# Minibinder designs against a bacterial pyridoxamine 5'-phosphate oxidase family protein

Target, a bacterial pyridoxamine 5'-phosphate oxidase family protein: MIHLTQEMRERINNALANRTPCILATASATGEPSLGYKGSMMVFDDEHLAYWERARLGLLEHIEQNPKITVLYSDLAARVHWRFQGGATVYKTGRFREQIMARTIQAELDRDPERKGYGVVLRVPGAQRLWGGDAR

Starting minibinder: SNDGPISEEEAYELLEKAAASTDLEEALRYIEELARRSPPGSDFFLIALAARVQIAMAMGEEFDFDQ

The predicted pose of the binder on its target:
């Protein structure tokens, strides 16, 4: 059982620094979609992504109504495009919040100096490679 | 032309042209065409949005992604 590869870890955990931040997509309980970039997205382990939710706005409101999410990683120059689909869990306190905060890239922590954010864990059973999926 | 729905082949060609471009303004033009011609919410539309930010950051723009 392996879902998140070493390449995914390398690319996703360095995405903001490499100017390829991930997109998070959510939907409300009634299906209204929303998109946002999450510069702190990281590979948490081989089945989970995680990020520091410092904005605590519409994407968070959606996740609390409807945990289904999509994450897009895309690097145009490298021709790497991955879609991850799964479910979100929000940690407003506790061990996982602290672990996610500790692993969050400093540039994102600097934008949350009071550390008011939440840790969000995304269980993603696998990835779909886009663009190259047509045998190229 | 950008009048009709984009095919997968056309979307792939725009992506490859953008990826191969050494001129950021040229790459952006291909990406903007992809965004314009892709159905909202489609995979190619999302890829185009991601690429637009990547190109803008390469041009020196700064972003706050969590507003």
């Amino acid at each position: 059982m392996i879902h998140l590869t070493q390449e995914m870890r390398e690319r996703i955990n360095n995405a903001l620094a490499n100017r390829t931040p991930c997109i998070l997509a959510t939907a409300s309980a009634t299906g209204e979609p929303s998109l946002g970039y999450k510069g702190s997205m990281m590979v948490f382990d081989d089945e989970h992504l995680a990020y520091w939710e410092r904005a605590r706005l519409g994407l968070l409101e959606h996740i609390e109504q409807n945990p289904k999410i999509t994450v897009l990683y895309s690097d145009l120059a490298a021709r790497v495009h991955w879609r991850f689909q799964g479910g979100a869990t929000v940690y407003k306190t506790g061990r996982f919040r602290e672990q996610i905060m500790a692993r969050t890239i400093q540039a994102e922590l600097d934008r949350d100096p009071e550390r008011k954010g939440y840790g969000v864990v995304l269980r993603v059973p696998g990835a779909q490679r886009l663009w190259g999926g047509d045998a190229r | 032309s950008n009048d009709g729905p984009i095919s997968e082949e056309e979307a792939y060609e725009l992506l490859e042209k953008a990826a191969a471009s050494t001129d950021l303004e040229e790459a952006l033009r291909y990406i903007e065409e992809l965004a314009r011609r892709s159905p909202p919410g489609s995979d190619f539309f999302l890829i185009a949005l991601a690429a637009r930010v990547q190109i803008a950051m390469a041009m020196g723009e700064e972003f706050d992604f969590d507003q």

All structures and effects on binding described here came from a prediction model and are best read as informed guesses, since none was measured.

## A58E

Binder residue A58, in helix 3, only grazed the target's R19. With glutamate there, predicted affinity was essentially unchanged, and the replacement was not kept. E58 also just brushed the arginine and formed no salt bridge, so an opposite charge nearby was apparently not enough.

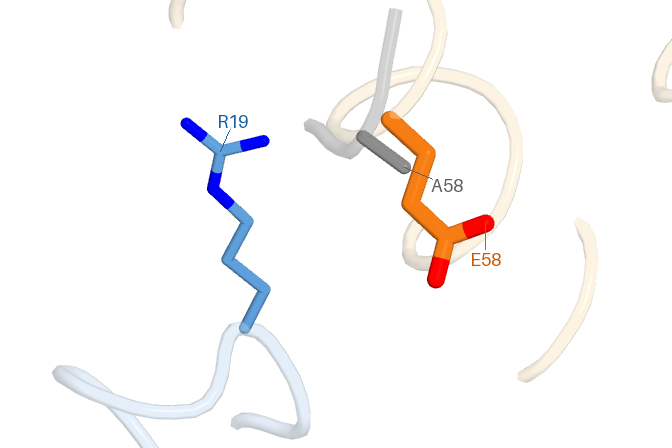
A58E beside target R19, with the old side chain in gray, the new one in orange and target residues in blue. These views use one predicted model apiece and draw its polar contacts as dashes; some don't hold up in repeat predictions, and the text doesn't count them.

## E16F and F63L

E16, in the binder's first helix, formed a salt bridge with target R79, while F63, in its tail, lay at the edge of target R111. By the model, this design was less likely to bind, and it was dropped. No reliable bound arrangement emerged. Phenylalanine cannot supply the charge that paired with R79, a plausible cost, although F63L may have contributed.

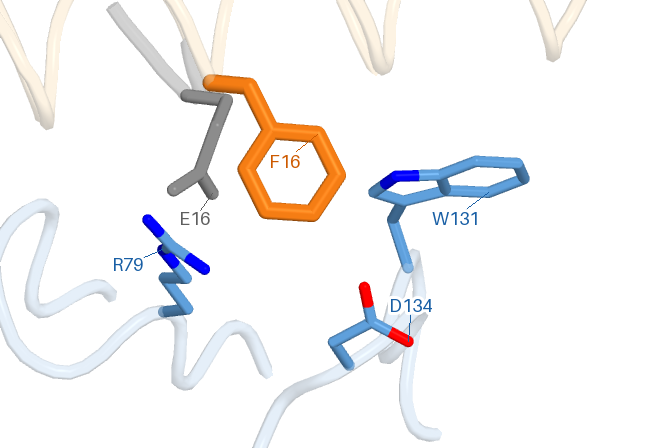
E16F with target R79, W131 and D134.

## L24P and A51G

The binder's L24, in helix 2, had no lasting contact with the target, and A51, in helix 3, rested against target L76. The pair scored level with the starting design and was set aside. P24 stayed clear of the target, and G51 hardly reached L76. Both residues tend to destabilize helices, yet the model tolerated them, suggesting that the alanine's methyl group was dispensable.

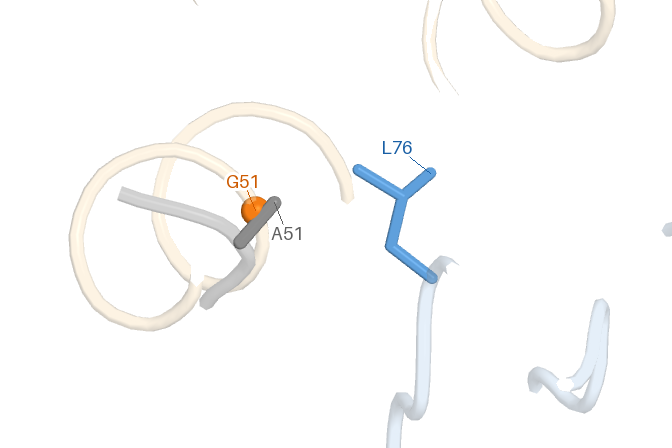
A51G with target L76.

## A19N

A19, in binder helix 1, nestled against target L76 and R79. Asparagine was predicted to diminish binding, so alanine stayed. The model could no longer place the binder with confidence. A larger, polar amide probably fitted poorly where a methyl group had met the leucine and arginine.

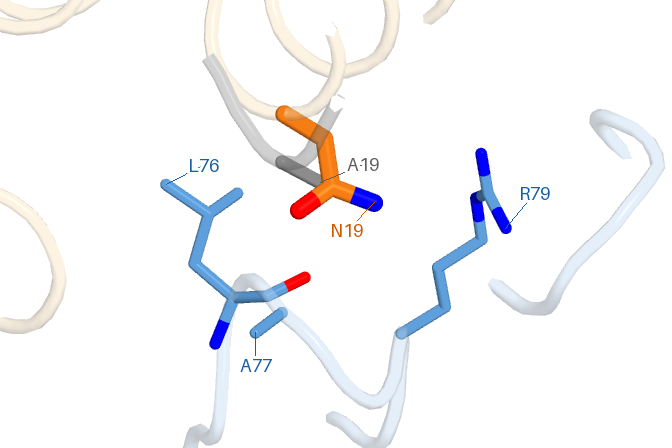
A19N with target L76, A77 and R79.

## D43V and Q54L

Both replacements fell in binder helix 3. D43 formed a salt bridge with target R83 and touched L130, while Q54 lay against target T20 and hydrogen-bonded to the backbone of S74 and L76. Predicted affinity fell sharply, and the design was discarded. It had no dependable docked structure. Neither hydrophobic side chain could reproduce the polar interactions it displaced, but this design could not show which loss mattered more.

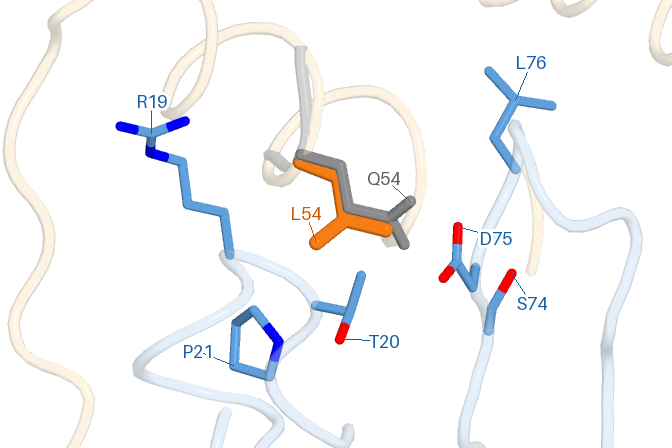
Q54L, laid onto the earlier design's pose, with target T20, S74, D75 and L76.

## Q54A

This design changed only the binder's Q54, the residue that reached target T20 and the backbone of S74 and L76. It was expected to be a weaker binder and was not kept. Its position on the target became uncertain. Alanine has neither the length nor the amide for those hydrogen bonds, which suggested that the glutamine was an anchor in its own right.

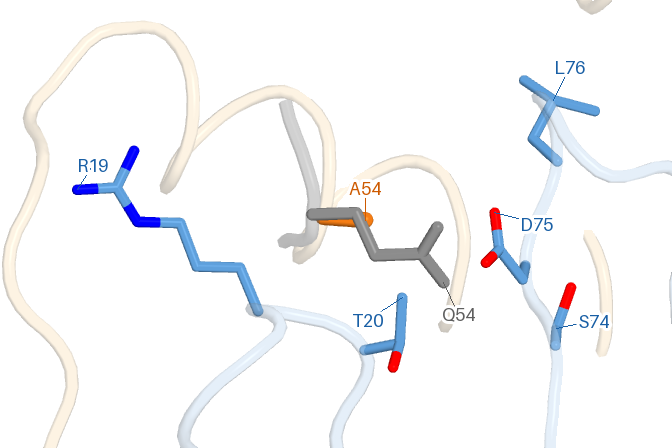
Q54A with target T20, S74, D75 and L76.

## M57Q

M57, late in binder helix 3, leaned on target R19. Glutamine was predicted to boost binding, making this the best design so far. Q57 kept that contact and added a backbone hydrogen bond with R19. Elsewhere, binder L49 lost its backbone hydrogen bond with target Y37, and binder D64 lost its salt bridge with target R54 and its packing against R111. A polar side chain probably suited the arginine well enough to outweigh those losses.

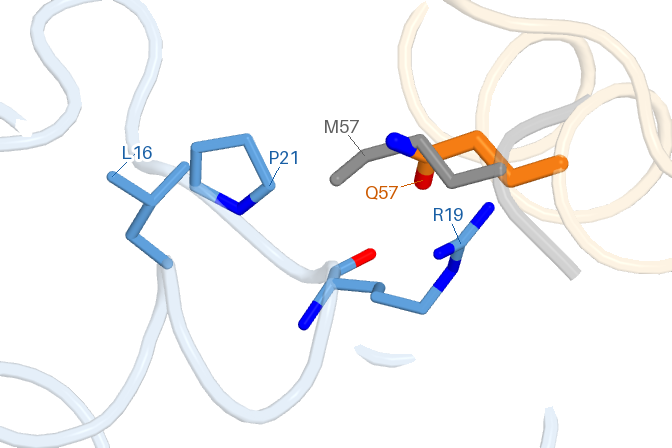
M57Q with target L16, R19 and P21.

## A51V and D66N

The binder's A51 sat against target L76, and its tail residue D66 formed salt bridges with target R54 and R111. The design scored below the best design so far and was dropped. V51 still met L76, but N66 merely rested against R54. Binder I31 and I55 lost touch with L76, while binder L46, L49 and A50 gained contacts with target L72, Y37 and I23, respectively. The bulkier valine may have shifted the helices, though its effect could not be separated from that of the lost charge.

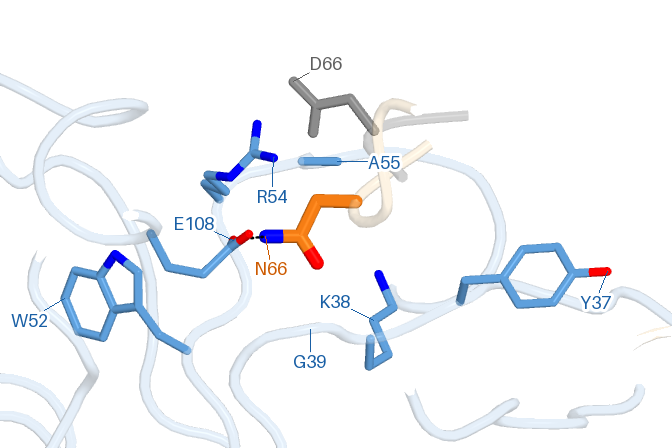
D66N with target residues including K38, R54, A55 and E108.

## Q54S

Serine replaced the binder's Q54, which had touched target T20 and bonded to the backbone of S74 and L76. The model judged this design far less likely to bind, and glutamine was retained. No convincing complex was found. Serine can form hydrogen bonds but is much shorter, so the site seemed to need reach as well as polarity.

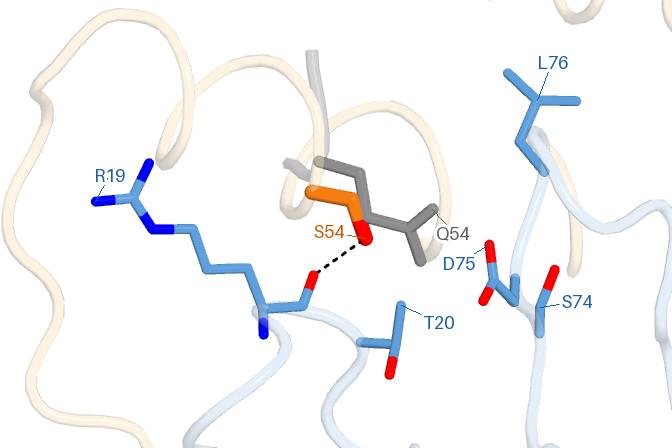
Q54S with target T20, S74, D75 and L76.

## A20S and G41L

A20, in binder helix 1, was at the fringe of target R79, and G41, in the loop before helix 3, made no consistent target contact. Predicted affinity rose, and both replacements joined Q57 in the best design so far. S20 hydrogen-bonded to R79, L41 settled against target P33 and L35, and binder D66 gained packing against target R54. Covering that nonpolar patch with leucine was a plausible benefit, as was the new hydrogen bond, but neither replacement was tested alone.

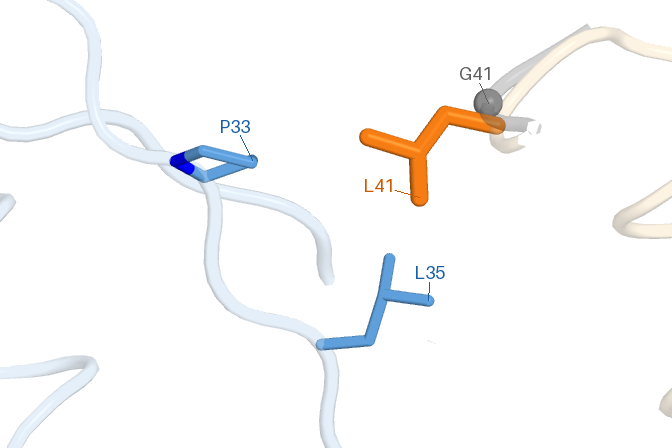
G41L with target P33 and L35.

## L46I and I47V

In binder helix 3, L46 contacted target L35, and I47 lay across target L72, H81 and L130. The replacements made no appreciable difference to predicted binding and were not carried forward. I46 reached I23 as well as L35, while the shorter V47 kept L72 and H81 but lost L130. Binder L15 also gained contact with H81. These target strands appeared to accept some reshuffling of aliphatic side chains.

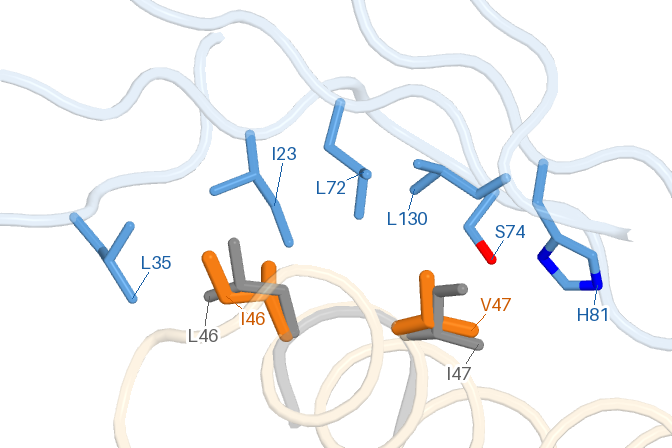
L46I and I47V with target I23, L35, L72, H81 and L130.

## A35K and A56R

Neither binder A35, in helix 2, nor A56, in helix 3, had a steady partner on the target. The design scored above the best design so far and took its place. K35 and R56 made no steady target contacts either, and binder E61 lost a backbone hydrogen bond with target R19. The contacts did not explain the gain. Added positive charge might have helped the acidic binder's own fold, but that was conjecture.

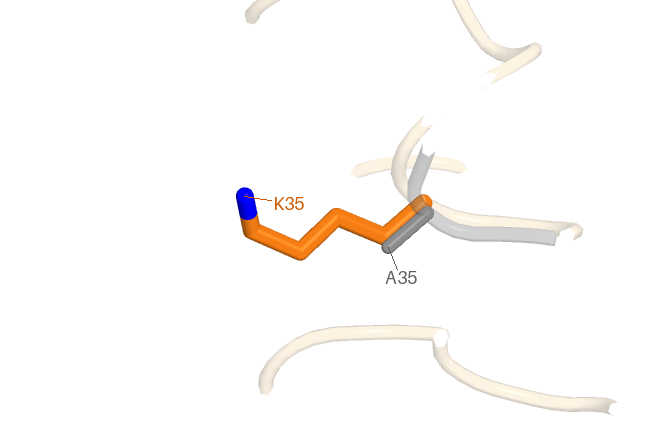
A35K, with no target residue close enough to be drawn.

## L15I and Q57E

L15, in binder helix 1, by now only skimmed target L76 and H81, and Q57 rested on target R19. This design was expected to be a stronger binder and became the best design so far. I15 remained marginal, whereas E57 formed a salt bridge with R19. The binder's tail also engaged that arginine, through a backbone hydrogen bond at F63 and packing by F65. The charge pair was the likelier cause, extending the trend toward polarity at position 57, although L15I could not be excluded.

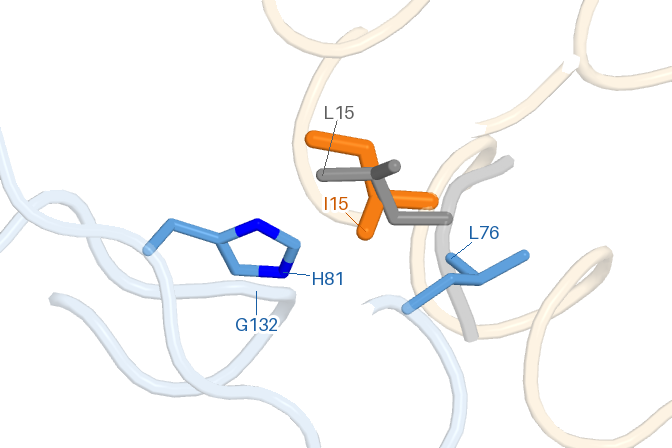
L15I with target L76, H81 and G132.

## Y12R and Q54I

Y12, in binder helix 1, lay against target W131 and A135, and binder Q54 still held target T20 and the backbone of S74 and L76. Together the replacements were predicted to diminish binding greatly, and both were discarded. The model found no trustworthy placement. Like the other residues tried at position 54, isoleucine lacked the long amide side chain, which might account for the decline. Any separate cost of losing the aromatic ring beside W131 remained unknown.

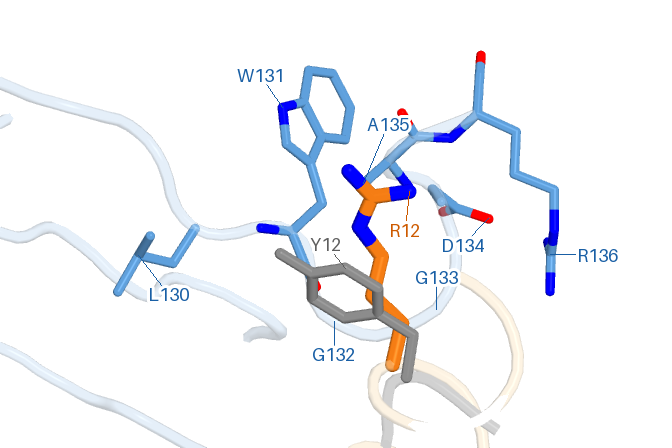
Y12R, laid onto the earlier design's pose, with target residues including W131, A135 and R136.

## I55V

I55, in binder helix 3, pressed against target L76. Predicted affinity held about steady with valine, and isoleucine stayed in place. V55, one carbon smaller, scarcely reached the leucine. Other binder residues surrounded L76, which may be why loosening this contact cost so little.

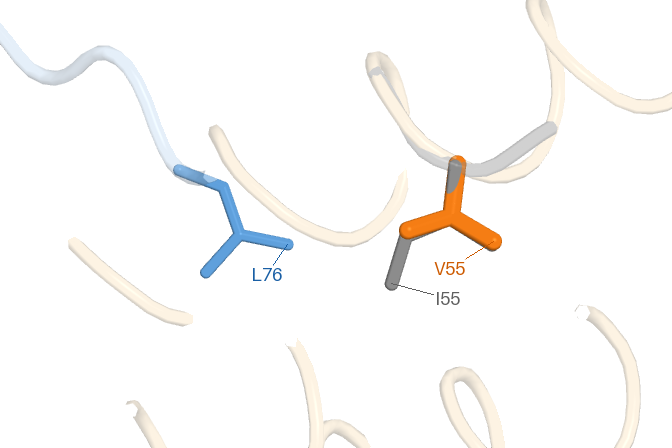
I55V with target L76.

## Y12F and D66Y

The binder's Y12 touched target W131 and A135, while D66 formed salt bridges with target R54 and R111 and also lay against the latter. By the model, the design was about as likely to bind as the best design so far, and it was not adopted. F12 kept W131 and met G132 in place of A135. Y66 spread over target L16, E108 and R111, binder F63 gained contact with target Y37, and binder D64 lost its salt bridge with R111. The hydroxyl at position 12 seemed unnecessary, and new packing may have offset the tail's lost charge pairs.

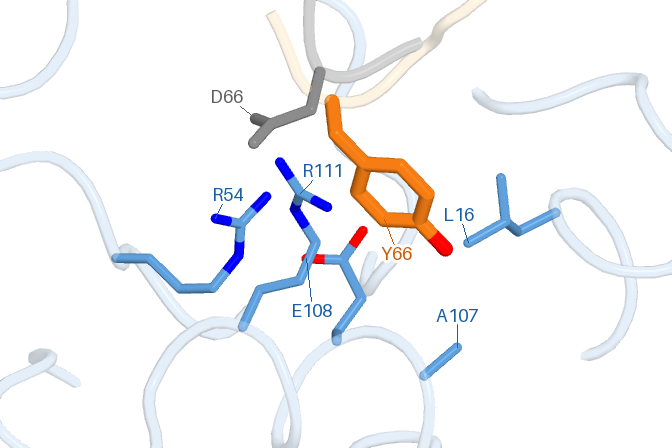
D66Y with target L16, R54, E108 and R111.

## L49F and F65V

L49, in binder helix 3, only brushed target L35 and Y37, whereas F65, in the tail, fitted among target L16, R19, P21 and Y37. The design scored far below the best design so far and was dropped. F49 contacted target I23, L35 and Y37 and made a backbone hydrogen bond with Y37, but V65 retained only L16 and Y37.

Binder S20, A50 and V53 gained contacts with target R79, I23 and Y37, respectively, while F63 lost its hydrogen bond with R19 and D66 its packing against R111. Removing the ring at position 65 probably loosened the tail, although strain from the larger F49 was also possible. The added contacts did not make up for it.

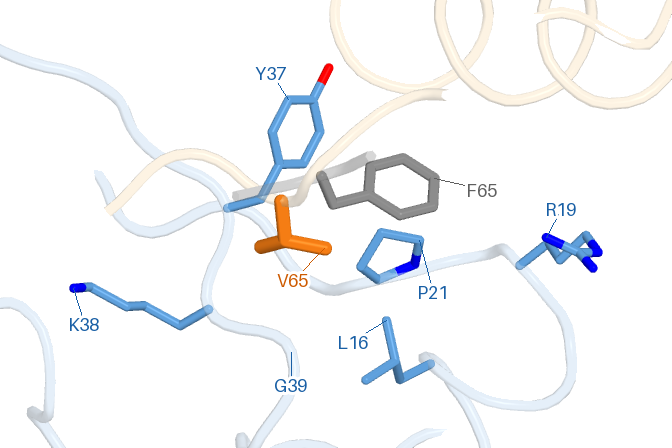
F65V with target L16, R19, P21 and Y37.

## The final design

The best design overall carried L15I, A20S, A35K, G41L, A56R and M57E, the last reached by way of glutamine. It was expected to be a far stronger binder than the starting design, and its interface was modelled with confidence.

Final sequence: SNDGPISEEEAYELIEKAASSTDLEEALRYIEELKRRSPPLSDFFLIALAARVQIREAMGEEFDFDQ

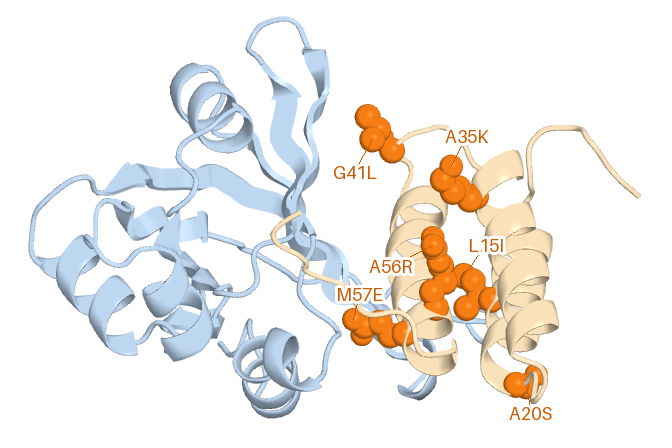
The final complex, with the target in pale blue, the binder in pale orange and the side chains that differ from the start as orange spheres.

## What this target wants from a binder

The predictions most clearly favor glutamine at binder position 54, bonded to the backbone of target S74 and L76. Every design that shortened it or made it hydrophobic fared worse. Around target L76, they favor a small residue at binder position 19, and probably at 51, where glycine was tolerated.

The favored nonpolar surface has aliphatic residues at binder positions 41, 46 and 47 over target P33, L35, L72 and H81. It also has aromatic rings at binder position 12, beside target W131, and at 65, among target L16, R19, P21 and Y37. Most of that evidence came from paired replacements.

For the target's arginines, the predictions favor acidic partners: binder E57 for R19, E16 for R79 and D43 for R83. The tail's salt bridges with target R54 and R111 appeared more negotiable, and an extra glutamate at binder position 58 added nothing. The changes to avoid, by the model, are replacing Q54, putting a larger polar residue at 19 and, less certainly, shrinking F65 or making E16 or D43 hydrophobic.